The binder covers a surface of bacterial chloramphenicol acetyltransferase made of several strands, the loops around them and a short helix, where aromatic and aliphatic side chains lie among serines and charged residues. The binder is a 63-residue helical miniprotein that meets this surface mainly through its first and third helices.

Target sequence: MWAAPHMDALYRSEMMEEIDFDTWARKEHYAFFMMNDLPFYNVSFNIQVNGLRSYCKSRAISLTNTLIYYTVKSLNAIDSFLYRNVGGKIVKYRSLHPSFSCLREGEELFRLITVDFDSDILQFDRMVKEEIRQSKKYFDASRLQGRSDFVFISSLPWLPFTAIDHTLSLKKEDAIPRVSWGKIIESGGDSYIPFNIRVNHAFIDGIHVGKFYDELQRHMHSLG

Starting binder: SKSFDDAMDKILEELQREARRDGLTSEELEDAFLEKLERYGVDVDPDFVSFVLWDLFNVFFSS

In silico complex, binder last:
């Protein structure tokens, strides 16, 4: 207990920077959108993934883990996604980390897995697989307490579209992006995967979502 | 803590089984989760609550 508050303070000082609200370029947009009870919106788009399956197969890595990796990498490249409201203060995190659901083979109930985001895809794939294999809980809730440097991810590989979830945020300042993707579909000789991202308009404009799309698509093209 | 994590684990197990069995709507899922949090005396970050609700709705809606 006593050591935990000290370690938490050190973690905060190393992992995030408090922003002076009065000089923050976005302060007026933030105030405007926070007048809404539900300042959230969803954007859906298709990502071309022609090289994804063979890239994953040739390297013996998970297709799902690869999508998680490049989703988080793409968001980490765009400053706007790093801002959060923490205890009424605006902070900017150095990086975001994935927290996602998975269904372990032979089980009926999903587990919520969180791993630190490193830049090496092969190491990331190994870390996720190990975390899933060793998981003893449906959710390690203490890992999420006091942190908001996450991207929440839900993979729906059997569903061709993603449900919009505007009634499931209990805190209007919640700026943690929710990313979902569905079933890979074939169209005109190309492979596409539908993505949805839910964002808080107090922090994120359509152009920032556009940059996320561009980054993610660039990564997917580079695989093949 | 261990007792906190154990309570959350039990809550999530119960919630998932009830949602599967009863075909809960998003409002019913939210009410059930909040009721369990209160009953077990668990105080969690609203961000976590909304993550769990969002993910469970996606999983059950999609299946």
């Amino acid at each position: 207990m006593w050591a935990a508050p000290h370690m938490d303070a050190l973690y905060r000082s190393e992992m995030m920077e408090e922003i002076d609200f009065d000089t923050w370029a976005r302060k007026e947009h933030y105030a405007f959108f926070m007048m809404n009870d539900l300042p959230f919106y969803n954007v859906s788009f298709n990502i071309q993934v022609n090289g994804l399956r063979s890239y994953c197969k040739s390297r013996a890595i998970s297709l799902t883990n690869t999508l998680i990796y490049y989703t988080v990498k793409s968001l980490n490249a765009i400053d706007s996604f790093l801002y959060r409201n923490v205890g009424g203060k605006i902070v900017k995190y150095r990086s975001l980390h994935p927290s996602f659901s998975c269904l372990r083979e032979g089980e009926e109930l999903f587990r919520l897995i969180t791993v630190d985001f490193d830049s090496d895809i092969l190491q990331f794939d190994r870390m996720v697989k190990e975390e899933i294999r060793q998981s003893k809980k449906y959710f390690d809730a203490s890992r999420l307490q006091g942190r908001s440097d996450f991207v929440f991810i839900s993979s729906l590989p059997w569903l061709p579209f993603t449900a919009i979830d505007h009634t499931l945020s209990l805190k209007k300042e919640d700026a943690i992006p929710r990313v979902s993707w569905g079933k890979i579909i074939e169209s005109g000789g190309d492979s596409y995967i539908p993505f949805n991202i839910r964002v808080n308009h107090a922090f994120i404009d359509g152009i920032h979502v556009g940059k996320f799309y561009d980054e993610l698509q660039r990564h997917m093209h580079s695989l093949g | 803590s261990k007792s906190f994590d154990d309570a959350m684990d039990k809550i999530l197990e119960e919630l998932q089984r009830e949602a599967r069995r009863d075909g809960l709507t998003s409002e019913e899922l939210e009410d059930a989760f909040l009721e369990k949090l209160e009953r077990y005396g668990v105080d969690v970050d609203p961000d976590f609550v909304s993550f769990v609700l969002w993910d469970l709705f996606n999983v059950f809606f999609s299946s």

All structures and binding outcomes here are computed; none has been measured. Each round mutates the template, meaning the best design so far, and is compared with it.

## Round 1

What does N58M do in the third helix?

Result: Predicted affinity is about the same, and the template stays. The binder's Asn58 rests against target Leu156, while methionine also reaches Ser154 and Ile164. The contacts do not explain why this wider reach brings no gain.

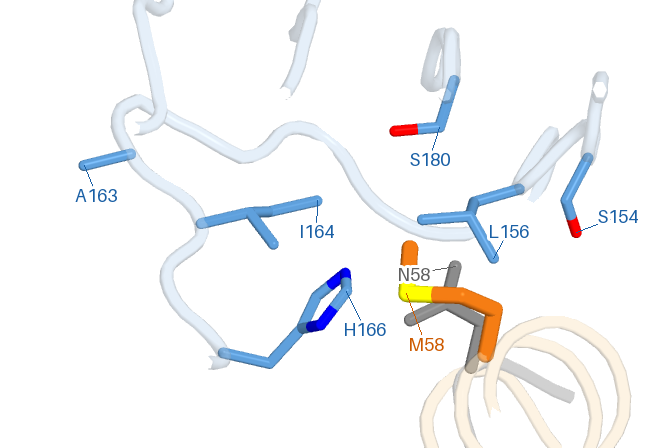
N58M beside target Ser154, Leu156 and Ile164, with the old side chain in gray, the new one in orange and target residues in blue. Each close-up shows one of several predicted models, with close polar atoms joined by dashes; the discussion ignores those that don't recur across predictions.

## Round 2

How does the binder respond to D9K+F48Y?

Result: The pair is predicted to be damaging and is dropped. In the template, Asp9 lies against target Lys137 and hydrogen-bonds to the Tyr138 backbone, while the binder's Phe48 touches target Phe139 and Leu144. The mutant cannot be placed reliably, so its contacts are unknown. Lysine might repel Lys137, or the tyrosine hydroxyl might fit poorly among nonpolar groups, but neither mutation is tested alone.

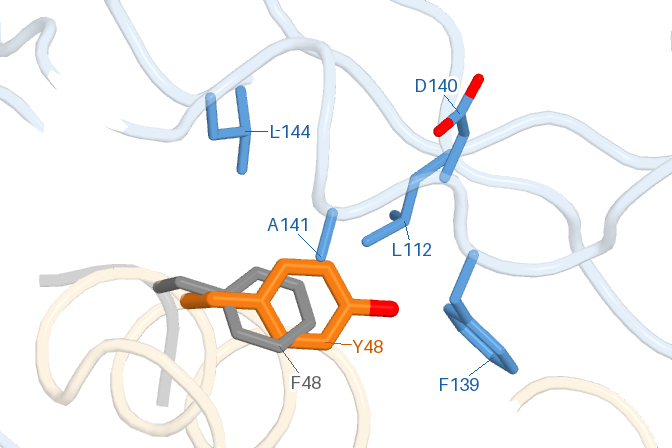
F48Y with target Phe139, Ala141 and Leu144.

## Round 3

What follows from F4I+L12F in the first helix?

Result: Together they are predicted to strengthen binding, giving a new template. Isoleucine at position 4 gives up the phenylalanine's contacts with target Ala141, Ser142 and Gln145. At position 12, phenylalanine keeps the leucine's contacts with target Tyr138 and Phe139 and adds Leu112, plausibly filling this hydrophobic patch more fully. The salt bridge to target Lys137 also passes from binder Asp5 to Asp6.

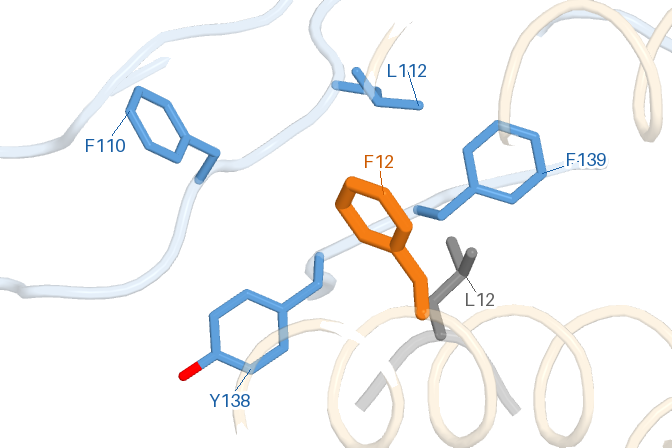
L12F among target Phe110, Leu112, Tyr138 and Phe139.

## Round 4

What happens with D6F, also in the first helix?

Result: The mutation is predicted to be harmless, but is not kept. The binder loses its salt bridge from Asp6 to target Lys137, and the ring finds no lasting partner. That charge pair therefore seems to contribute little.

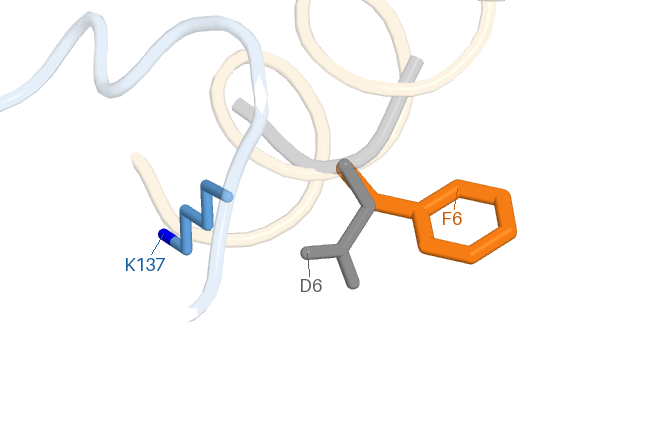
D6F near target Lys137.

## Round 5

How does D47T+D55Q fare in the third helix?

Result: Predicted affinity is higher, and both mutations enter the template. The binder's Asp47 pairs with target Lys171 but sits near the like-charged Asp174; threonine instead touches target Phe152. The binder's Asp55 hydrogen-bonds to target Ser101 and Ser154, whereas glutamine keeps the Ser101 bond, reaches the Ile153 backbone and lies against Leu112. Less repulsion or a longer, neutral hydrogen-bonding side chain could each account for the gain.

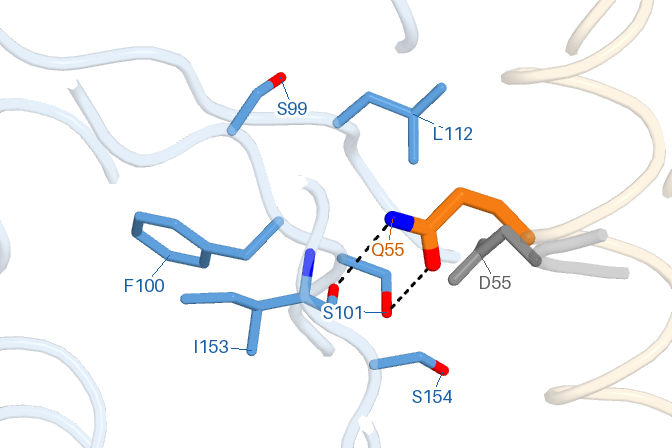
D55Q with target Ser101, Leu112, Ile153 and Ser154.

## Round 6

What is the effect of Q16L+S26T, in the first and second helices?

Result: This combination is predicted to weaken binding, so the template stands. The binder's Gln16 lies against target Leu109 and Phe110 and hydrogen-bonds to the Phe110 backbone. Leucine cannot form that bond and retains only the Leu109 contact. Binder position 26 merely grazes target Thr167 with either side chain, making position 16 the likelier cause.

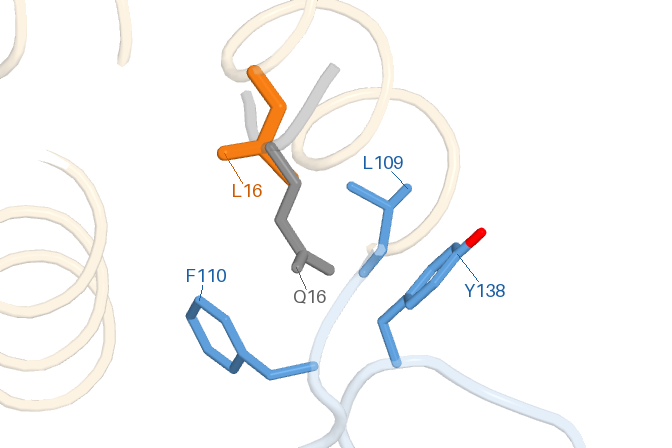
Q16L beside target Leu109, Phe110 and Tyr138.

## Round 7

What comes of I4F, which restores the starting residue?

Result: Predicted affinity holds level, and Ile4 stays in the binder. Phenylalanine regains target Ala141, Ser142 and Gln145, which isoleucine does not steadily touch. These contacts appear dispensable, suggesting that L12F supplies the gain in round 3.

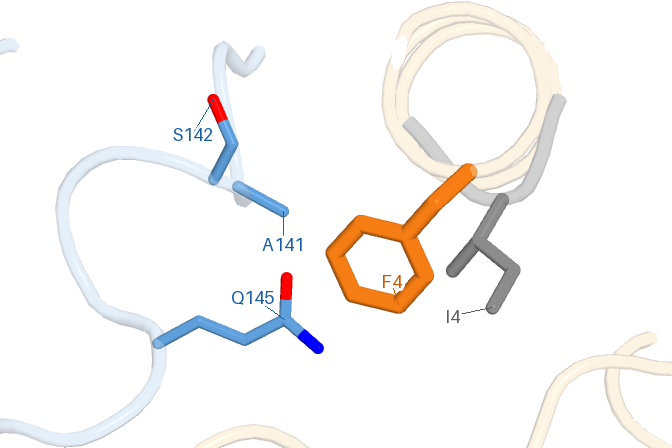
I4F next to target Ala141, Ser142 and Gln145.

## Round 8

How does F48V play out near the start of the third helix?

Result: It is predicted to be advantageous and joins the template. The binder's Phe48 touches target Ala141, Leu144 and Gln145; valine keeps the last two and exchanges Ala141 for Phe139. Binder Asp5 also gains hydrogen bonds to target Ser142 and the Ala141 backbone. A smaller nonpolar side chain may let the binder settle better here, which would also fit the setback with tyrosine in round 2.

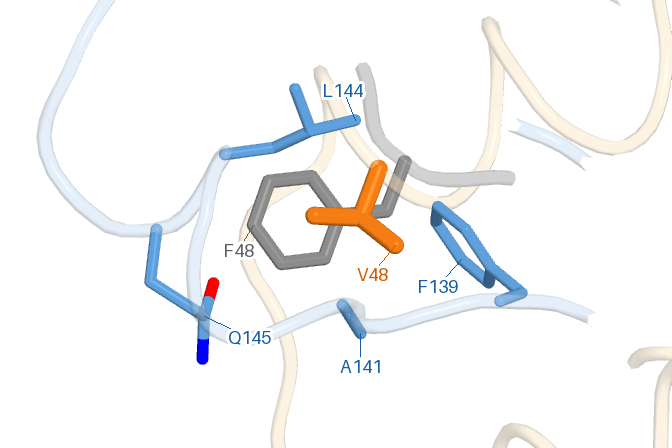
F48V among target Phe139, Ala141, Leu144 and Gln145.

## Round 9

What does R20K change in the first helix?

Result: The swap is predicted to be tolerated, without displacing the template. Like arginine, lysine touches target Glu108 and hydrogen-bonds to its backbone. Both it and binder Arg17 now form salt bridges with Glu108, but these are probably too exposed to water to add much.

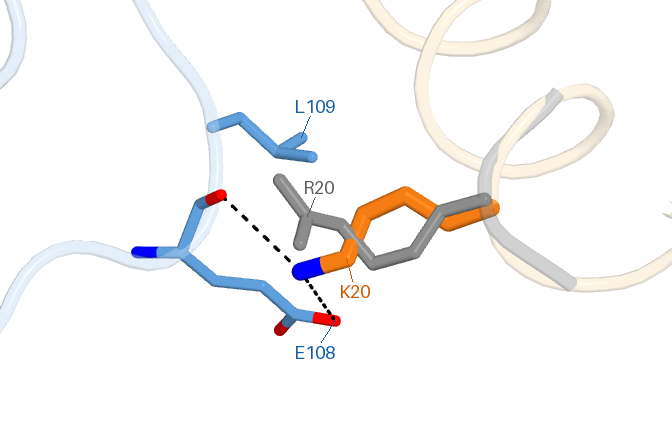
R20K beside target Glu108 and Leu109.

## Round 10

What does V59F+F60Y do near the binder's C-terminus?

Result: The pair is predicted to be helpful and is carried forward. The binder's Val59 touches only target Phe110, while phenylalanine extends to Leu103 and Trp158 as well. The binder's Phe60 just brushes Phe110, whereas tyrosine packs against it. Fuller burial of this hydrophobic patch is a likely explanation, though the credit cannot be divided between the mutations.

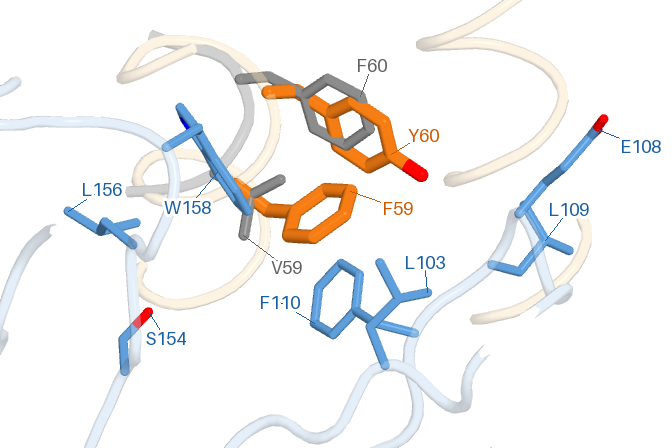
V59F+F60Y with target Leu103, Phe110 and Trp158.

## Round 11

How does R17K compare in the first helix?

Result: Predicted affinity is essentially unchanged, and the binder keeps Arg17. Both side chains lie against target Leu109, a contact that either long aliphatic stem can presumably provide.

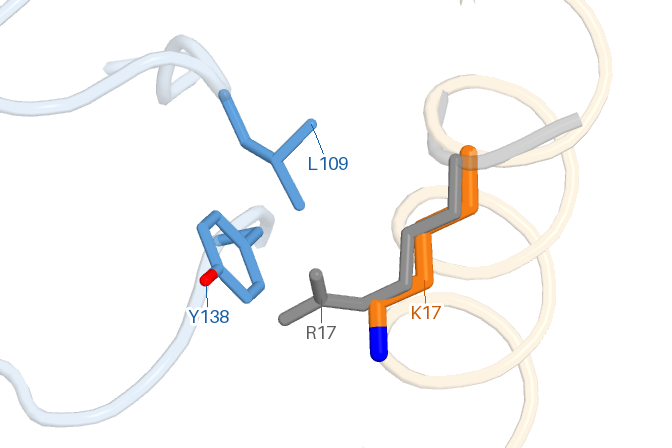
R17K near target Leu109 and Tyr138.

## Round 12

What is the outcome of D5P+F51H, in the first and third helices?

Result: The pair is predicted to be harmless, and the template remains. The binder's Asp5 hydrogen-bonds to target Ser142 and the backbone of Ala141 and Ser142, but lies near the like-charged Asp140; proline only skims this region. The binder's Phe51 touches target Ser99, Leu112, Phe139, Leu144 and Phe152. Histidine loses Leu112 and Phe139 but hydrogen-bonds to Ser99.

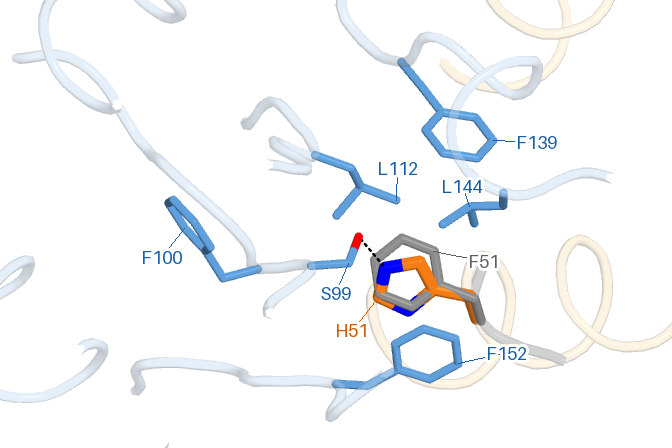
F51H among target Ser99, Leu112, Phe139, Leu144 and Phe152.

## Round 13

What does Q16L do on its own?

Result: Predicted affinity is lower, and the binder retains Gln16. This time leucine touches both target Leu109 and Phe110, as glutamine does, yet the hydrogen bond to the Phe110 backbone is gone. That bond is the probable reason for the loss, here and in round 6.

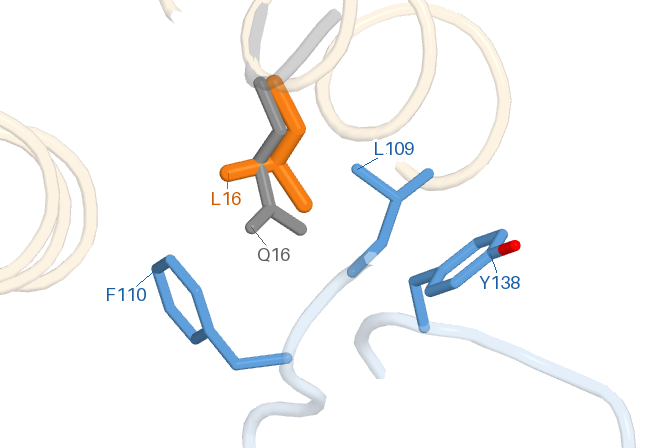
Q16L against target Leu109 and Phe110.

## Round 14

How does D5P fare alone?

Result: Proline is predicted to be tolerated, though it is not adopted. The binder again loses the hydrogen bonds from Asp5 to target Ala141 and Ser142. Relief of repulsion from target Asp140 may offset this, and proline is usually easy to accommodate near the start of a helix.

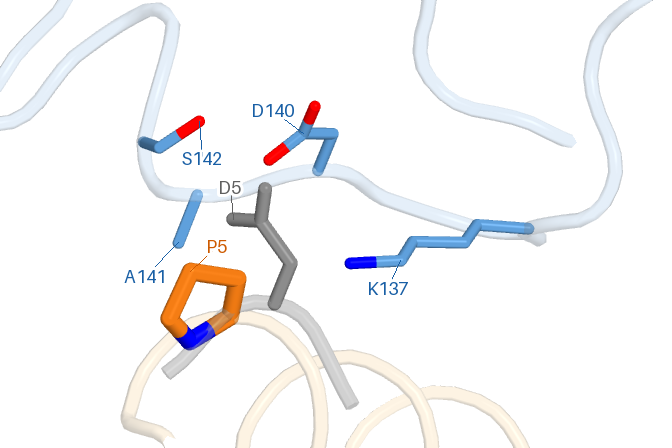
D5P near target Asp140, Ala141 and Ser142.

## Round 15

And what about F51H alone?

Result: Predicted affinity stays about level, so the binder keeps Phe51. Histidine still touches target Ser99, Leu144 and Phe152, and its hydrogen bond to Ser99 may compensate for losing Leu112 and Phe139. With round 14, this indicates that round 12 hides no cancelling gain and loss.

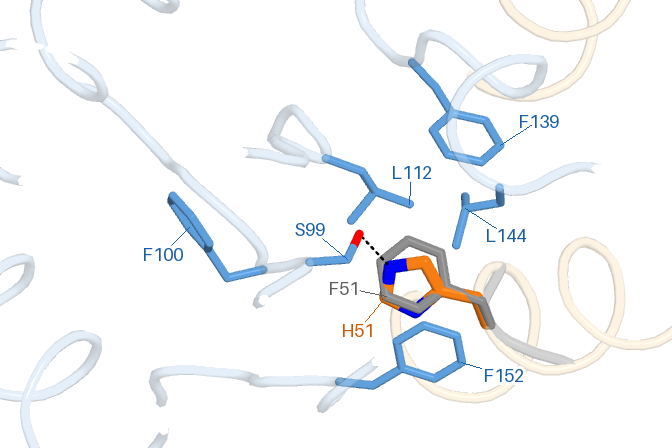
F51H with target Ser99, Leu144 and Phe152.

## The final design

The best design is the template from round 10, carrying F4I+L12F+D47T+F48V+D55Q+V59F+F60Y. Its predicted affinity is far higher than that of the starting binder, and its interface is modelled with confidence.

Final binder: SKSIDDAMDKIFEELQREARRDGLTSEELEDAFLEKLERYGVDVDPTVVSFVLWQLFNFYFSS

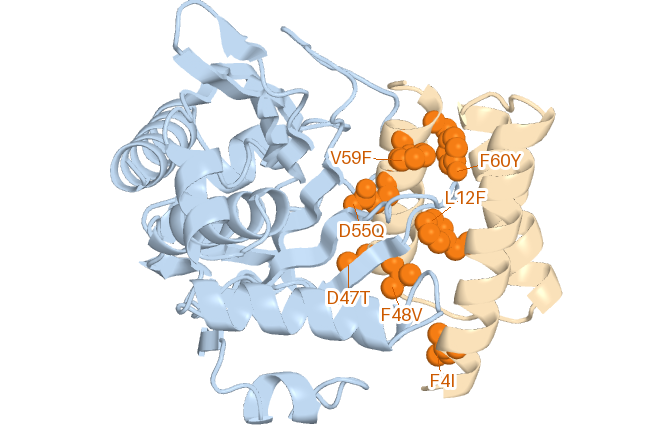
The final complex, with the target in pale blue, the binder in pale orange and side chains that differ from the start as orange spheres.

## What this target wants

The predictions favor aromatic side chains on the target's hydrophobic patches: binder Phe12 against target Phe110, Leu112, Tyr138 and Phe139, and binder Phe59 and Tyr60 around target Phe110. Binder position 51 accepts phenylalanine or histidine, while position 48 does best with the smaller valine. Binder Trp54 lies across the target's strands at Phe152 and Arg178, but is never varied.

They also favor neutral polar side chains that reach the target's backbone: binder Gln16 at target Phe110 and binder Gln55 at target Ile153. Gln55 and the binder's Thr47 are supported only as a pair, as are Phe59 and Tyr60.

Binder positions 4, 5, 6, 17, 20 and 58 tolerate the replacements tried, and the salt bridges to target Lys137 and Glu108 seem to matter little. The changes to avoid, on these predictions, are leucine in place of the binder's Gln16 and the combination D9K+F48Y.